# An antibody against a Toprim domain protein, side chain by side chain

An aspartate on a helix sits in the middle of this binding site, with arginine, tyrosine and asparagine side chains from the antibody gathered around it. It belongs to the target, a Toprim domain-containing protein from Candidatus Thorarchaeota. All structures and binding outcomes here are computational predictions, and none has been measured.

Target sequence: MKKKNMDSLRRKEELHRTPEIKQMKTQKLQNNERALLDILQSLDSKYENLIIVVEGKRDFSVLRNLGVKAPIIKTQSRLPRYRIVEKIVDKAGEKGIVLILTDYDQEGIEICRYLERELELSGVKTLQGVRGRIRKLMANWRCIEEFVSLLERSDSPEASHHQS

Starting antibody Fv: VH: QVQLVESGAEVKKPGSSVKVSCKASGGSLNNYYISWVRQAPGRGLEWMGRFYPFVEYANYAQNFPGRVTITADKSTSTVYMELRSLTSDDTAVYYCARELSNGGMDVWGQGTMVTVSS VL: AIRMTQSPSTLSASVGDRVTITCRASQTIRTNLAWYQQKPGKAPKLLIYDASSLQSGVPSRFSGSGSGTEFTLTISSLQPDDFATYYCQQSKAGGPRTFGQGTRLEIK

Predicted starting complex, target first:
Amino acid sequence: MKKKNMDSLRRKEELHRTPEIKQMKTQKLQNNERALLDILQSLDSKYENLIIVVEGKRDFSVLRNLGVKAPIIKTQSRLPRYRIVEKIVDKAGEKGIVLILTDYDQEGIEICRYLERELELSGVKTLQGVRGRIRKLMANWRCIEEFVSLLERSDSPEASHHQS
Amino acid sequence: QVQLVESGAEVKKPGSSVKVSCKASGGSLNNYYISWVRQAPGRGLEWMGRFYPFVEYANYAQNFPGRVTITADKSTSTVYMELRSLTSDDTAVYYCARELSNGGMDVWGQGTMVTVSS
Amino acid sequence: AIRMTQSPSTLSASVGDRVTITCRASQTIRTNLAWYQQKPGKAPKLLIYDASSLQSGVPSRFSGSGSGTEFTLTISSLQPDDFATYYCQQSKAGGPRTFGQGTRLEIK
């Protein structure tokens, strides 16, 4: 649960979801969800010099809680997009490989296309195939934040706490 | 209902490779992990790795570094395990097994004996 | 990898006995544990999943219990068909599967 409760009214959505969350805690991960978890937890060991790009703070937190240790850059900021691209290119250097995990809704896809184009022009490789495999395993999910459900099952790994 | 049938026994020389097949009937393997488990004569069960055909994702036990490759042919509902650089310590029965979402392996192949001798 | 240690390695018992086999994990696996029976020359057969859930078609004299790092398989009244080797196996998500070393159950 959250540290402090003055988000209590935001909890209207959380309360509506509580029975589903309890049901998930008594259930095992489905096969596609297990494969999704495996891919996410293998990223650090499988790809040297990996950089991950997400939209916001909740996406960052979910990936850290899943044990992903690669550097993560967020697209939601006061910076214009070209400055975010510069940040990614600077972090990548000559050998960096970038996985773009913006959401799979309309806005997230548009951000992803922009970043892929700009990074390609800068000579930075992106893991488009990995993004595609993740999408396949997400079934009806569209948002990276929904990966929190992978931590809420009876066979889920223990959450990794990270300092934000 | 789902049955897993493995390829026949093999006799191999040290240094060679073996590729064992595991064919499903009565159902698809596409949305299941398929594990490979071996058992040396008189010994216990040893998990080697698993493969998820839908996205062609594999993971492997650490005690077979670089020696195991698991693949599939979706059109024939067949999963393959290749073990390279064989030694006599690899003499074992090799099983494929379907892993359920609960983590249990409910359907097993009949086992493939691989004998490695010079 | 998570080590699974079974005890005893060999157990002698008579028909009708209550027998217990234990399995210890090197770290918590919650309830992500399965038990298998294997007879010579045959593939393993799933008995128990989720530490305590009985697989379809398995006699009710088999039961499992435990969570965290300590688990037991119990046969309440041993039958002649139960003389076999038993394995535990952990299935914690995000990692390799591992089996215990096995417990051979012999007729006394």
């Amino acid at each position: 649960m959250k540290k402090k409760n003055m988000d209590s009214l935001r909890r209207k959505e959380e309360l509506h979801r509580t029975p589903e969350i309890k049901q998930m805690k008594t259930q095992k991960l489905q096969n596609n969800e297990r494969a999704l978890l495996d891919i996410l937890q293998s990223l650090d060991s499988k790809y040297e010099n990996l950089i991950i790009v997400v939209e916001g703070k909740r996406d960052f937190s979910v990936l850290r809680n899943l044990g992903v240790k690669a550097p993560i850059i967020k697209t939601q900021s006061r910076l214009p997009r070209y400055r975010i691209v510069e940040k990614i290119v600077d972090k990548a250097g000559e050998k960096g490989i970038v996985l773009i995990l913006t959401d799979y809704d309309q806005e997230g896809i548009e951000i992803c296309r922009y970043l892929e184009r700009e990074l390609e022009l800068s000579g930075v490789k992106t893991l488009q195939g990995v993004r595609g495999r993740i999408r396949k395993l997400m079934a009806n999910w569209r948002c990276i934040e929904e990966f929190v459900s992978l931590l809420e099952r009876s066979d889920s790994p223990e959450a990794s706490h990270h300092q934000s | 209902q789902v049955q897993l049938v493995e390829s026949g026994a093999e006799v191999k020389k040290p240094g060679s490779s073996v590729k064992v097949s595991c064919k499903a009937s009565g159902g698809s393997l596409n949305n299941y992990y398929i594990s490979w488990v071996r058992q040396a004569p008189g010994r216990g069960l040893e998990w080697m790795g698993r493969f998820y055909p839908f996205v062609e994702y594999a993971n492997y036990a650490q005690n077979f570094p670089g020696r195991v490759t698991i693949t599939a042919d979706k059109s024939t509902s067949t999963v393959y395990m290749e073990l390279r650089s064989l030694t006599s310590d690899d003499t074992a029965v090799y099983y494929c097994a379907r892993e359920l979402s609960n983590g249990g392996m409910d359907v097993w192949g009949q086992g493939t004996m691989v004998t490695v001798s010079s | 990898a998570i080590r699974m240690t079974q005890s005893p390695s060999t157990l002698s018992a008579s028909v009708g006995d209550r027998v217990t086999i234990t399995c210890r994990a090197s770290q918590t696996i919650r309830t992500n544990l399965a038990w298998y029976q294997q007879k010579p020359g045959k593939a393993p057969k799933l008995l128990i999943y989720d530490a305590s859930s009985l697989q379809s078609g398995v006699p009710s004299r088999f039961s499992g219990s435990g969570s965290g790092t300590e688990f037991t398989l119990t046969i309440s009244s041993l039958q002649p068909d139960d003389f076999a080797t038993y394995y535990c196996q952990q299935s914690k998500a995000g990692g390799p599967r591992t089996f215990g070393q096995g417990t051979r159950l012999e007729i006394k």

H: and L: mark the antibody's heavy and light chains, each numbered sequentially, and residues without a prefix belong to the target. The central aspartate is Asp38. The heavy chain covers its helix and a neighboring patch made of Arg133, Lys136 and Leu137, while the light chain meets Lys28 and the loop from Arg153 to Glu158. Each mutant is built on the running best and compared with it.

## CDR-H2 and the edge of CDR-L1

With threonine in place of H:Val55, predicted binding is far weaker. The valine packs against Arg133, Lys136 and Leu137, whereas the mutant yields no reliable pose. Threonine has nearly the same shape but trades a methyl for a hydroxyl, so this patch probably prefers a nonpolar partner.

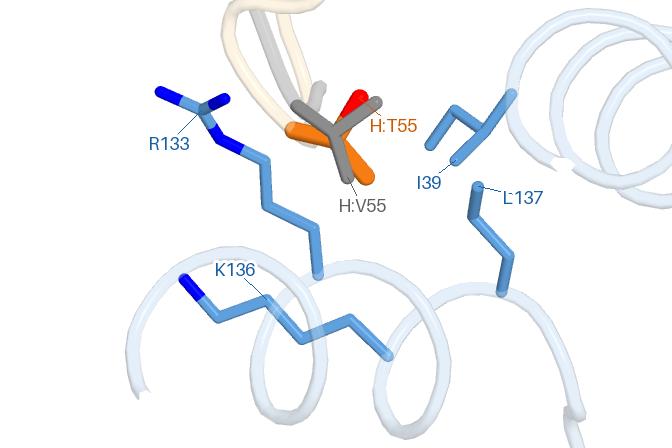
Threonine in place of H:Val55 beside Arg133, Lys136 and Leu137, with the old side chain gray, the new one orange and target residues blue. Each close-up shows one of several predicted models, with close polar atoms joined by dashes; the text goes by what most predictions agree on, which may be fewer bonds.

A mutant with tryptophan in place of H:Phe54 and leucine in place of H:Val55 ranks far worse. The original phenylalanine rests on Lys136, but the new complex cannot be modelled with confidence. Both side chains grow, so crowding is plausible, though either could be responsible.

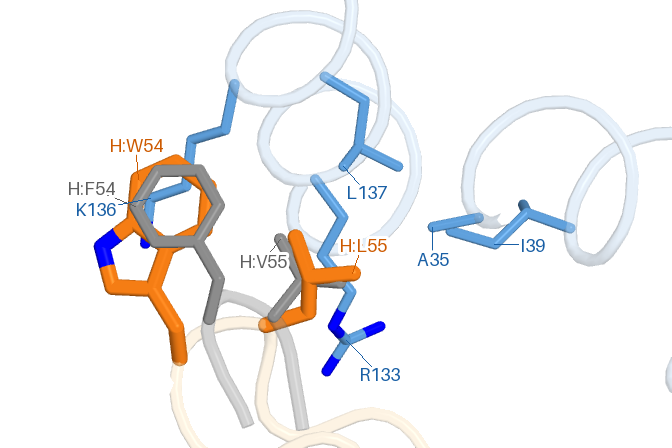
Tryptophan in place of H:Phe54 and leucine in place of H:Val55, near Arg133, Lys136 and Leu137.

Tyrosine in place of H:Phe54, together with lysine in place of L:Arg30, makes predicted binding stronger. The tyrosine keeps a ring against Lys136. The lysine retains the arginine's hydrogen bond to the Ser156 backbone but drops the one to Arg153, and H:Ser101 loses its packing on Gln30. These contacts don't explain the gain. Both edits enter the running best.

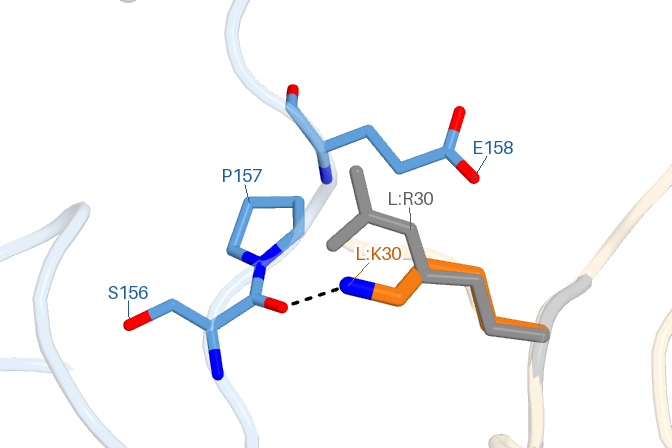
Lysine in place of L:Arg30 near Ser156, Pro157 and Glu158, with the old binder laid onto the new pose.

Isoleucine in place of H:Tyr54 ranks far worse. Where the tyrosine lies against Lys136, isoleucine only grazes it. A short side chain that branches next to the backbone may be a poor substitute for a ring here.

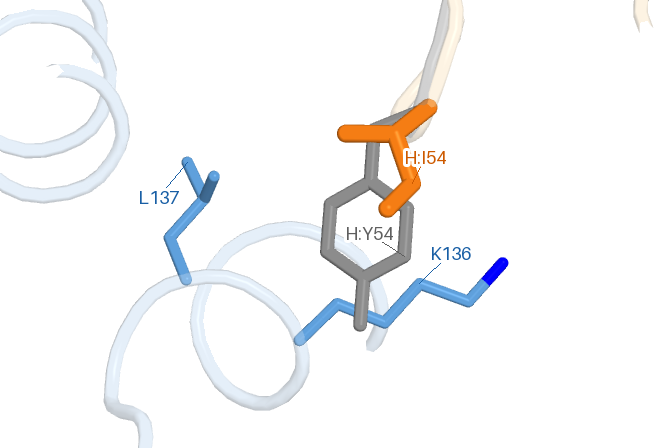
Isoleucine in place of H:Tyr54, beside Lys136 and Leu137.

## The central helix and its flanks

With tyrosine in place of H:Ser101 and phenylalanine in place of L:Lys30, predicted binding is much weaker. The tyrosine keeps the serine's backbone hydrogen bond to Arg34, adds one to Asn31, and packs on Lys28 and Asn31. The phenylalanine exchanges the lysine's bond to Ser156 for packing on Pro157 and His162. That lost bond or the extra bulk could matter, but the pair cannot be separated.

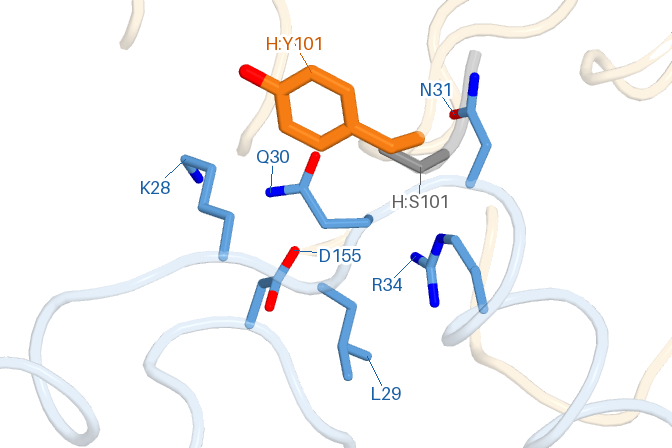
Tyrosine in place of H:Ser101, among Lys28, Asn31 and Arg34.

Leucine in place of H:Val55, combined with valine in place of H:Tyr57, also ranks far worse. In the running best, H:Val55 adds a backbone hydrogen bond with Arg133 to its packing, while the tyrosine lies on Ile39 and hydrogen-bonds to Ser42. The mutant has no trustworthy pose. Both mutants with this leucine fare badly, though neither isolates it.

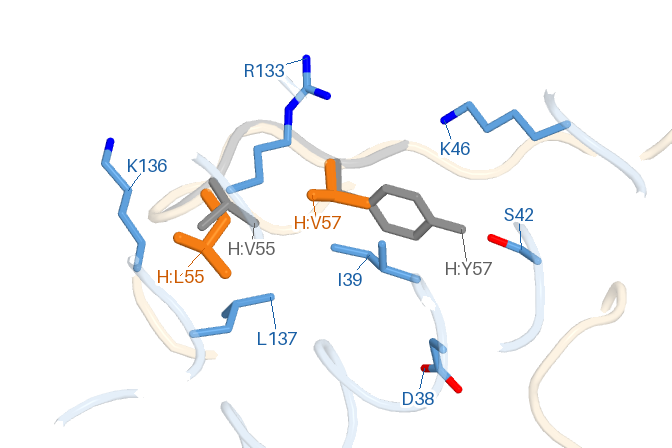
Valine in place of H:Tyr57 and leucine in place of H:Val55 near Ile39, Ser42 and Leu137, with the mutant laid onto the earlier design's pose.

Isoleucine in place of H:Tyr33 leaves predicted binding about the same. The tyrosine's packing on Ala35 and hydrogen bond to Asp38 give way to packing on Asn31, and a few contacts elsewhere lapse. Meanwhile, H:Tyr52 picks up a hydrogen bond to Asp38 and packs on it and Arg34, which may compensate. The edit is not kept.

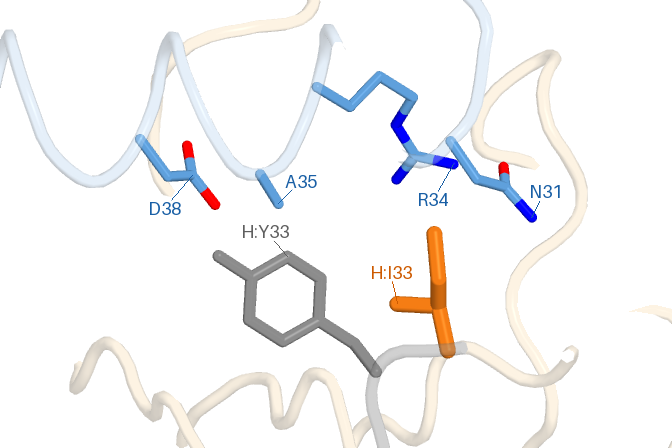
Isoleucine in place of H:Tyr33, with Asn31, Arg34, Ala35 and Asp38.

The mutant with isoleucine in place of H:Tyr57 and serine in place of L:Ala93 ranks far worse. Isoleucine packs on Ala35 and Ile39 but cannot make the tyrosine's hydrogen bond to Ser42. The serine, like the alanine, touches the target only lightly, and L:Lys30 loses its bond to Ser156. Removing the tyrosine is a plausible cause, though the serine may contribute.

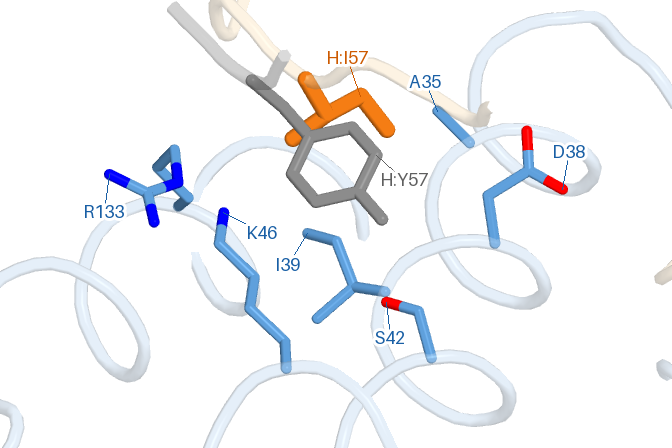
Isoleucine in place of H:Tyr57, near Ala35, Ile39 and Ser42.

## Around Lys136 and Asn31

Predicted binding is essentially unchanged with methionine in place of H:Tyr54. It only brushes Lys136 and Leu137, and H:Lys74 now sits near the like-charged Lys136. Since isoleucine also makes little contact yet fares much worse, lost packing cannot be the whole story. Methionine's flexible, unbranched chain may be easier to accommodate. The tyrosine stays.

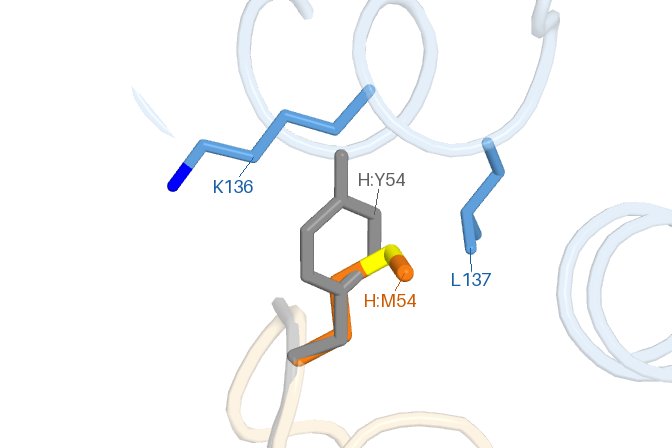
Methionine in place of H:Tyr54, beside Lys136 and Leu137.

Phenylalanine in place of H:Tyr52 and phenylalanine in place of H:Leu100 together rank better. The ring at H:52 still packs on Asn31, Ala35 and Leu137, and shedding its hydroxyl may suit that partly nonpolar setting. H:Phe100 just reaches Asn31, where the leucine had no lasting target contact. Neither edit can take the credit alone, and both are carried forward.

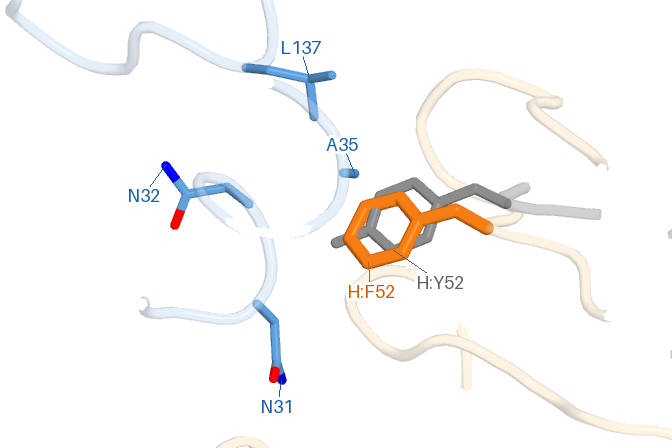
Phenylalanine in place of H:Tyr52, among Asn31, Asn32, Ala35 and Leu137.

With leucine in place of H:Asn31 and aspartate in place of H:Tyr54, predicted binding is weaker. The leucine preserves the backbone hydrogen bond to the target's Asn31. The aspartate still packs on Lys136 and adds a salt bridge and a backbone hydrogen bond to it. Charged groups pay to shed their water, which may offset such gains, but the leucine could equally be at fault.

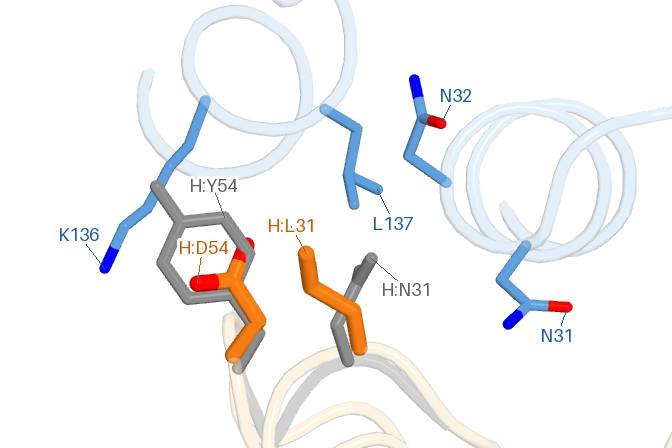
Aspartate in place of H:Tyr54 and leucine in place of H:Asn31, near the target's Asn31 and Lys136.

## CDR-L3 and back across to CDR-H2

Aspartate in place of L:Ser91 ranks better and joins the running best. Neither residue holds a steady contact with the target, so the effect is probably indirect. L:Lys92 gains a salt bridge with Glu158, L:Ala93 packs on Asp155, and H:Phe52 reaches Asn32. In exchange, H:Glu99 loses its salt bridge with Arg34, and the hydrogen bonds from L:Lys30 to Ser156 and L:Gly94 to Asp38 disappear.

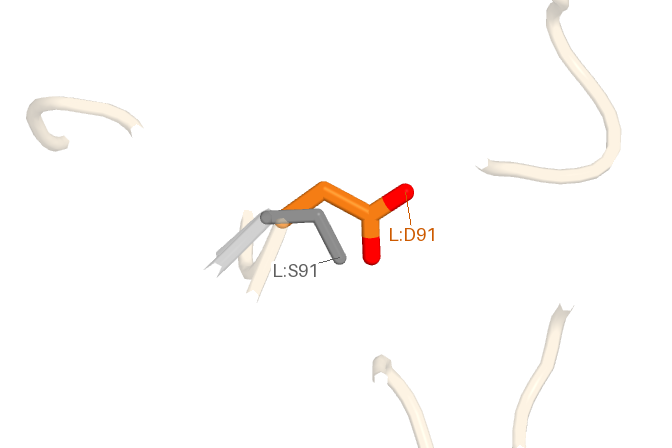
Aspartate in place of L:Ser91, with no target residue close enough to be drawn.

Predicted binding becomes far weaker with arginine in place of L:Ala93. The alanine packs on Asp155 and shares a backbone-to-backbone hydrogen bond with it. Arginine instead lies against Leu29, Arg34 and Leu37, and both it and L:Arg97 end up near the positive charge of Arg34. L:Asn32 also lets go of Ser154 and Asp155. Repulsion and bulk probably unsettle the hold on this loop.

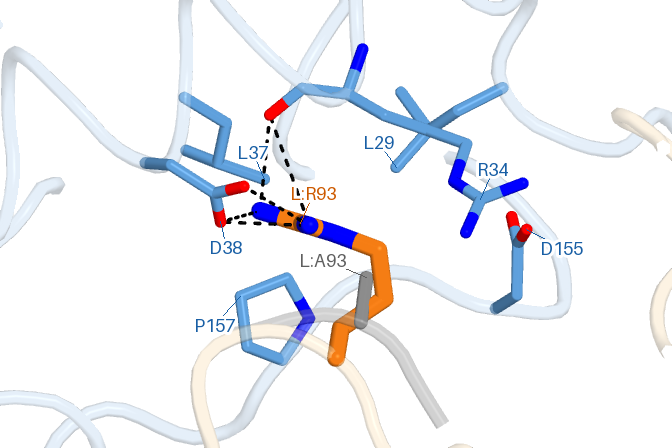
Arginine in place of L:Ala93, near Leu29, Arg34, Leu37 and Asp155.

Glutamine in place of H:Val55, paired with methionine in place of L:Lys92, ranks far worse. Glutamine keeps the packing on Lys136 and Leu137 but not Arg133, and H:Tyr54 slips off Lys136. Methionine gives up the Glu158 salt bridge and only skims the loop. H:Tyr33 and L:Lys30 gain hydrogen bonds to the target's backbone, apparently too little to offset losses that could stem from either edit.

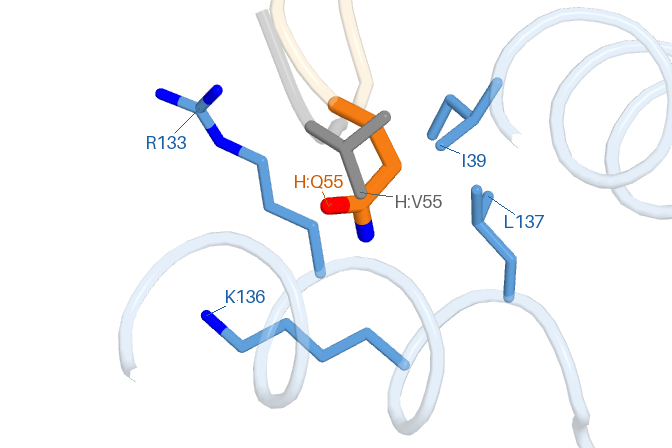
Glutamine in place of H:Val55, beside Arg133, Lys136 and Leu137.

## The whole interface

The best design overall carries H:Phe52, H:Tyr54, H:Phe100, L:Lys30 and L:Asp91. It ranks far better than the start, and its interface is predicted with confidence.

Final sequence: VH: QVQLVESGAEVKKPGSSVKVSCKASGGSLNNYYISWVRQAPGRGLEWMGRFFPYVEYANYAQNFPGRVTITADKSTSTVYMELRSLTSDDTAVYYCAREFSNGGMDVWGQGTMVTVSS VL: AIRMTQSPSTLSASVGDRVTITCRASQTIKTNLAWYQQKPGKAPKLLIYDASSLQSGVPSRFSGSGSGTEFTLTISSLQPDDFATYYCQQDKAGGPRTFGQGTRLEIK

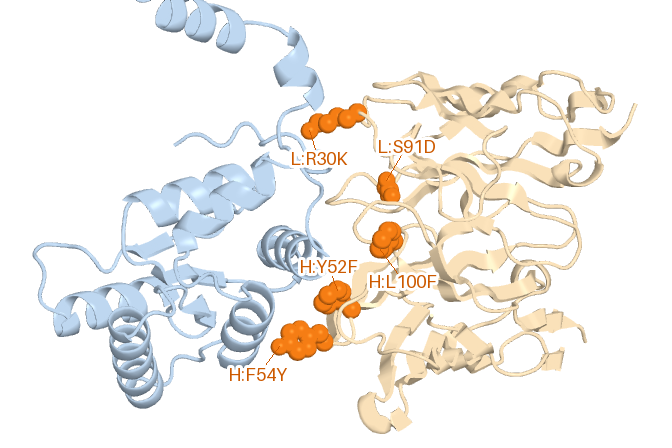
The whole final complex, with the target pale blue, the binder pale orange and the side chains that differ from the start as orange spheres.

On the heavy chain, the predictions favor small, nonpolar valine at H:55 against Arg133, Lys136 and Leu137. Beside it, they favor a ring at H:52 over Ala35 and Leu137, and tyrosine at H:54 on Lys136, with methionine tolerated. Asp38 takes polar partners in H:Arg50, H:Tyr57 and H:Tyr33, the last of which can give way to isoleucine.

On the light chain, the favored arrangement pairs L:Asp50 with Lys28 and L:Lys92 with Glu158. Small L:Ala93 lies against Asp155, and L:Asp91 appears to help from behind the contact surface.

The predictions argue against threonine at H:55, isoleucine at H:54 and arginine at L:93, close to Arg34. Enlarging H:55 and removing the ring at H:57 also look risky, although those edits appear only in pairs.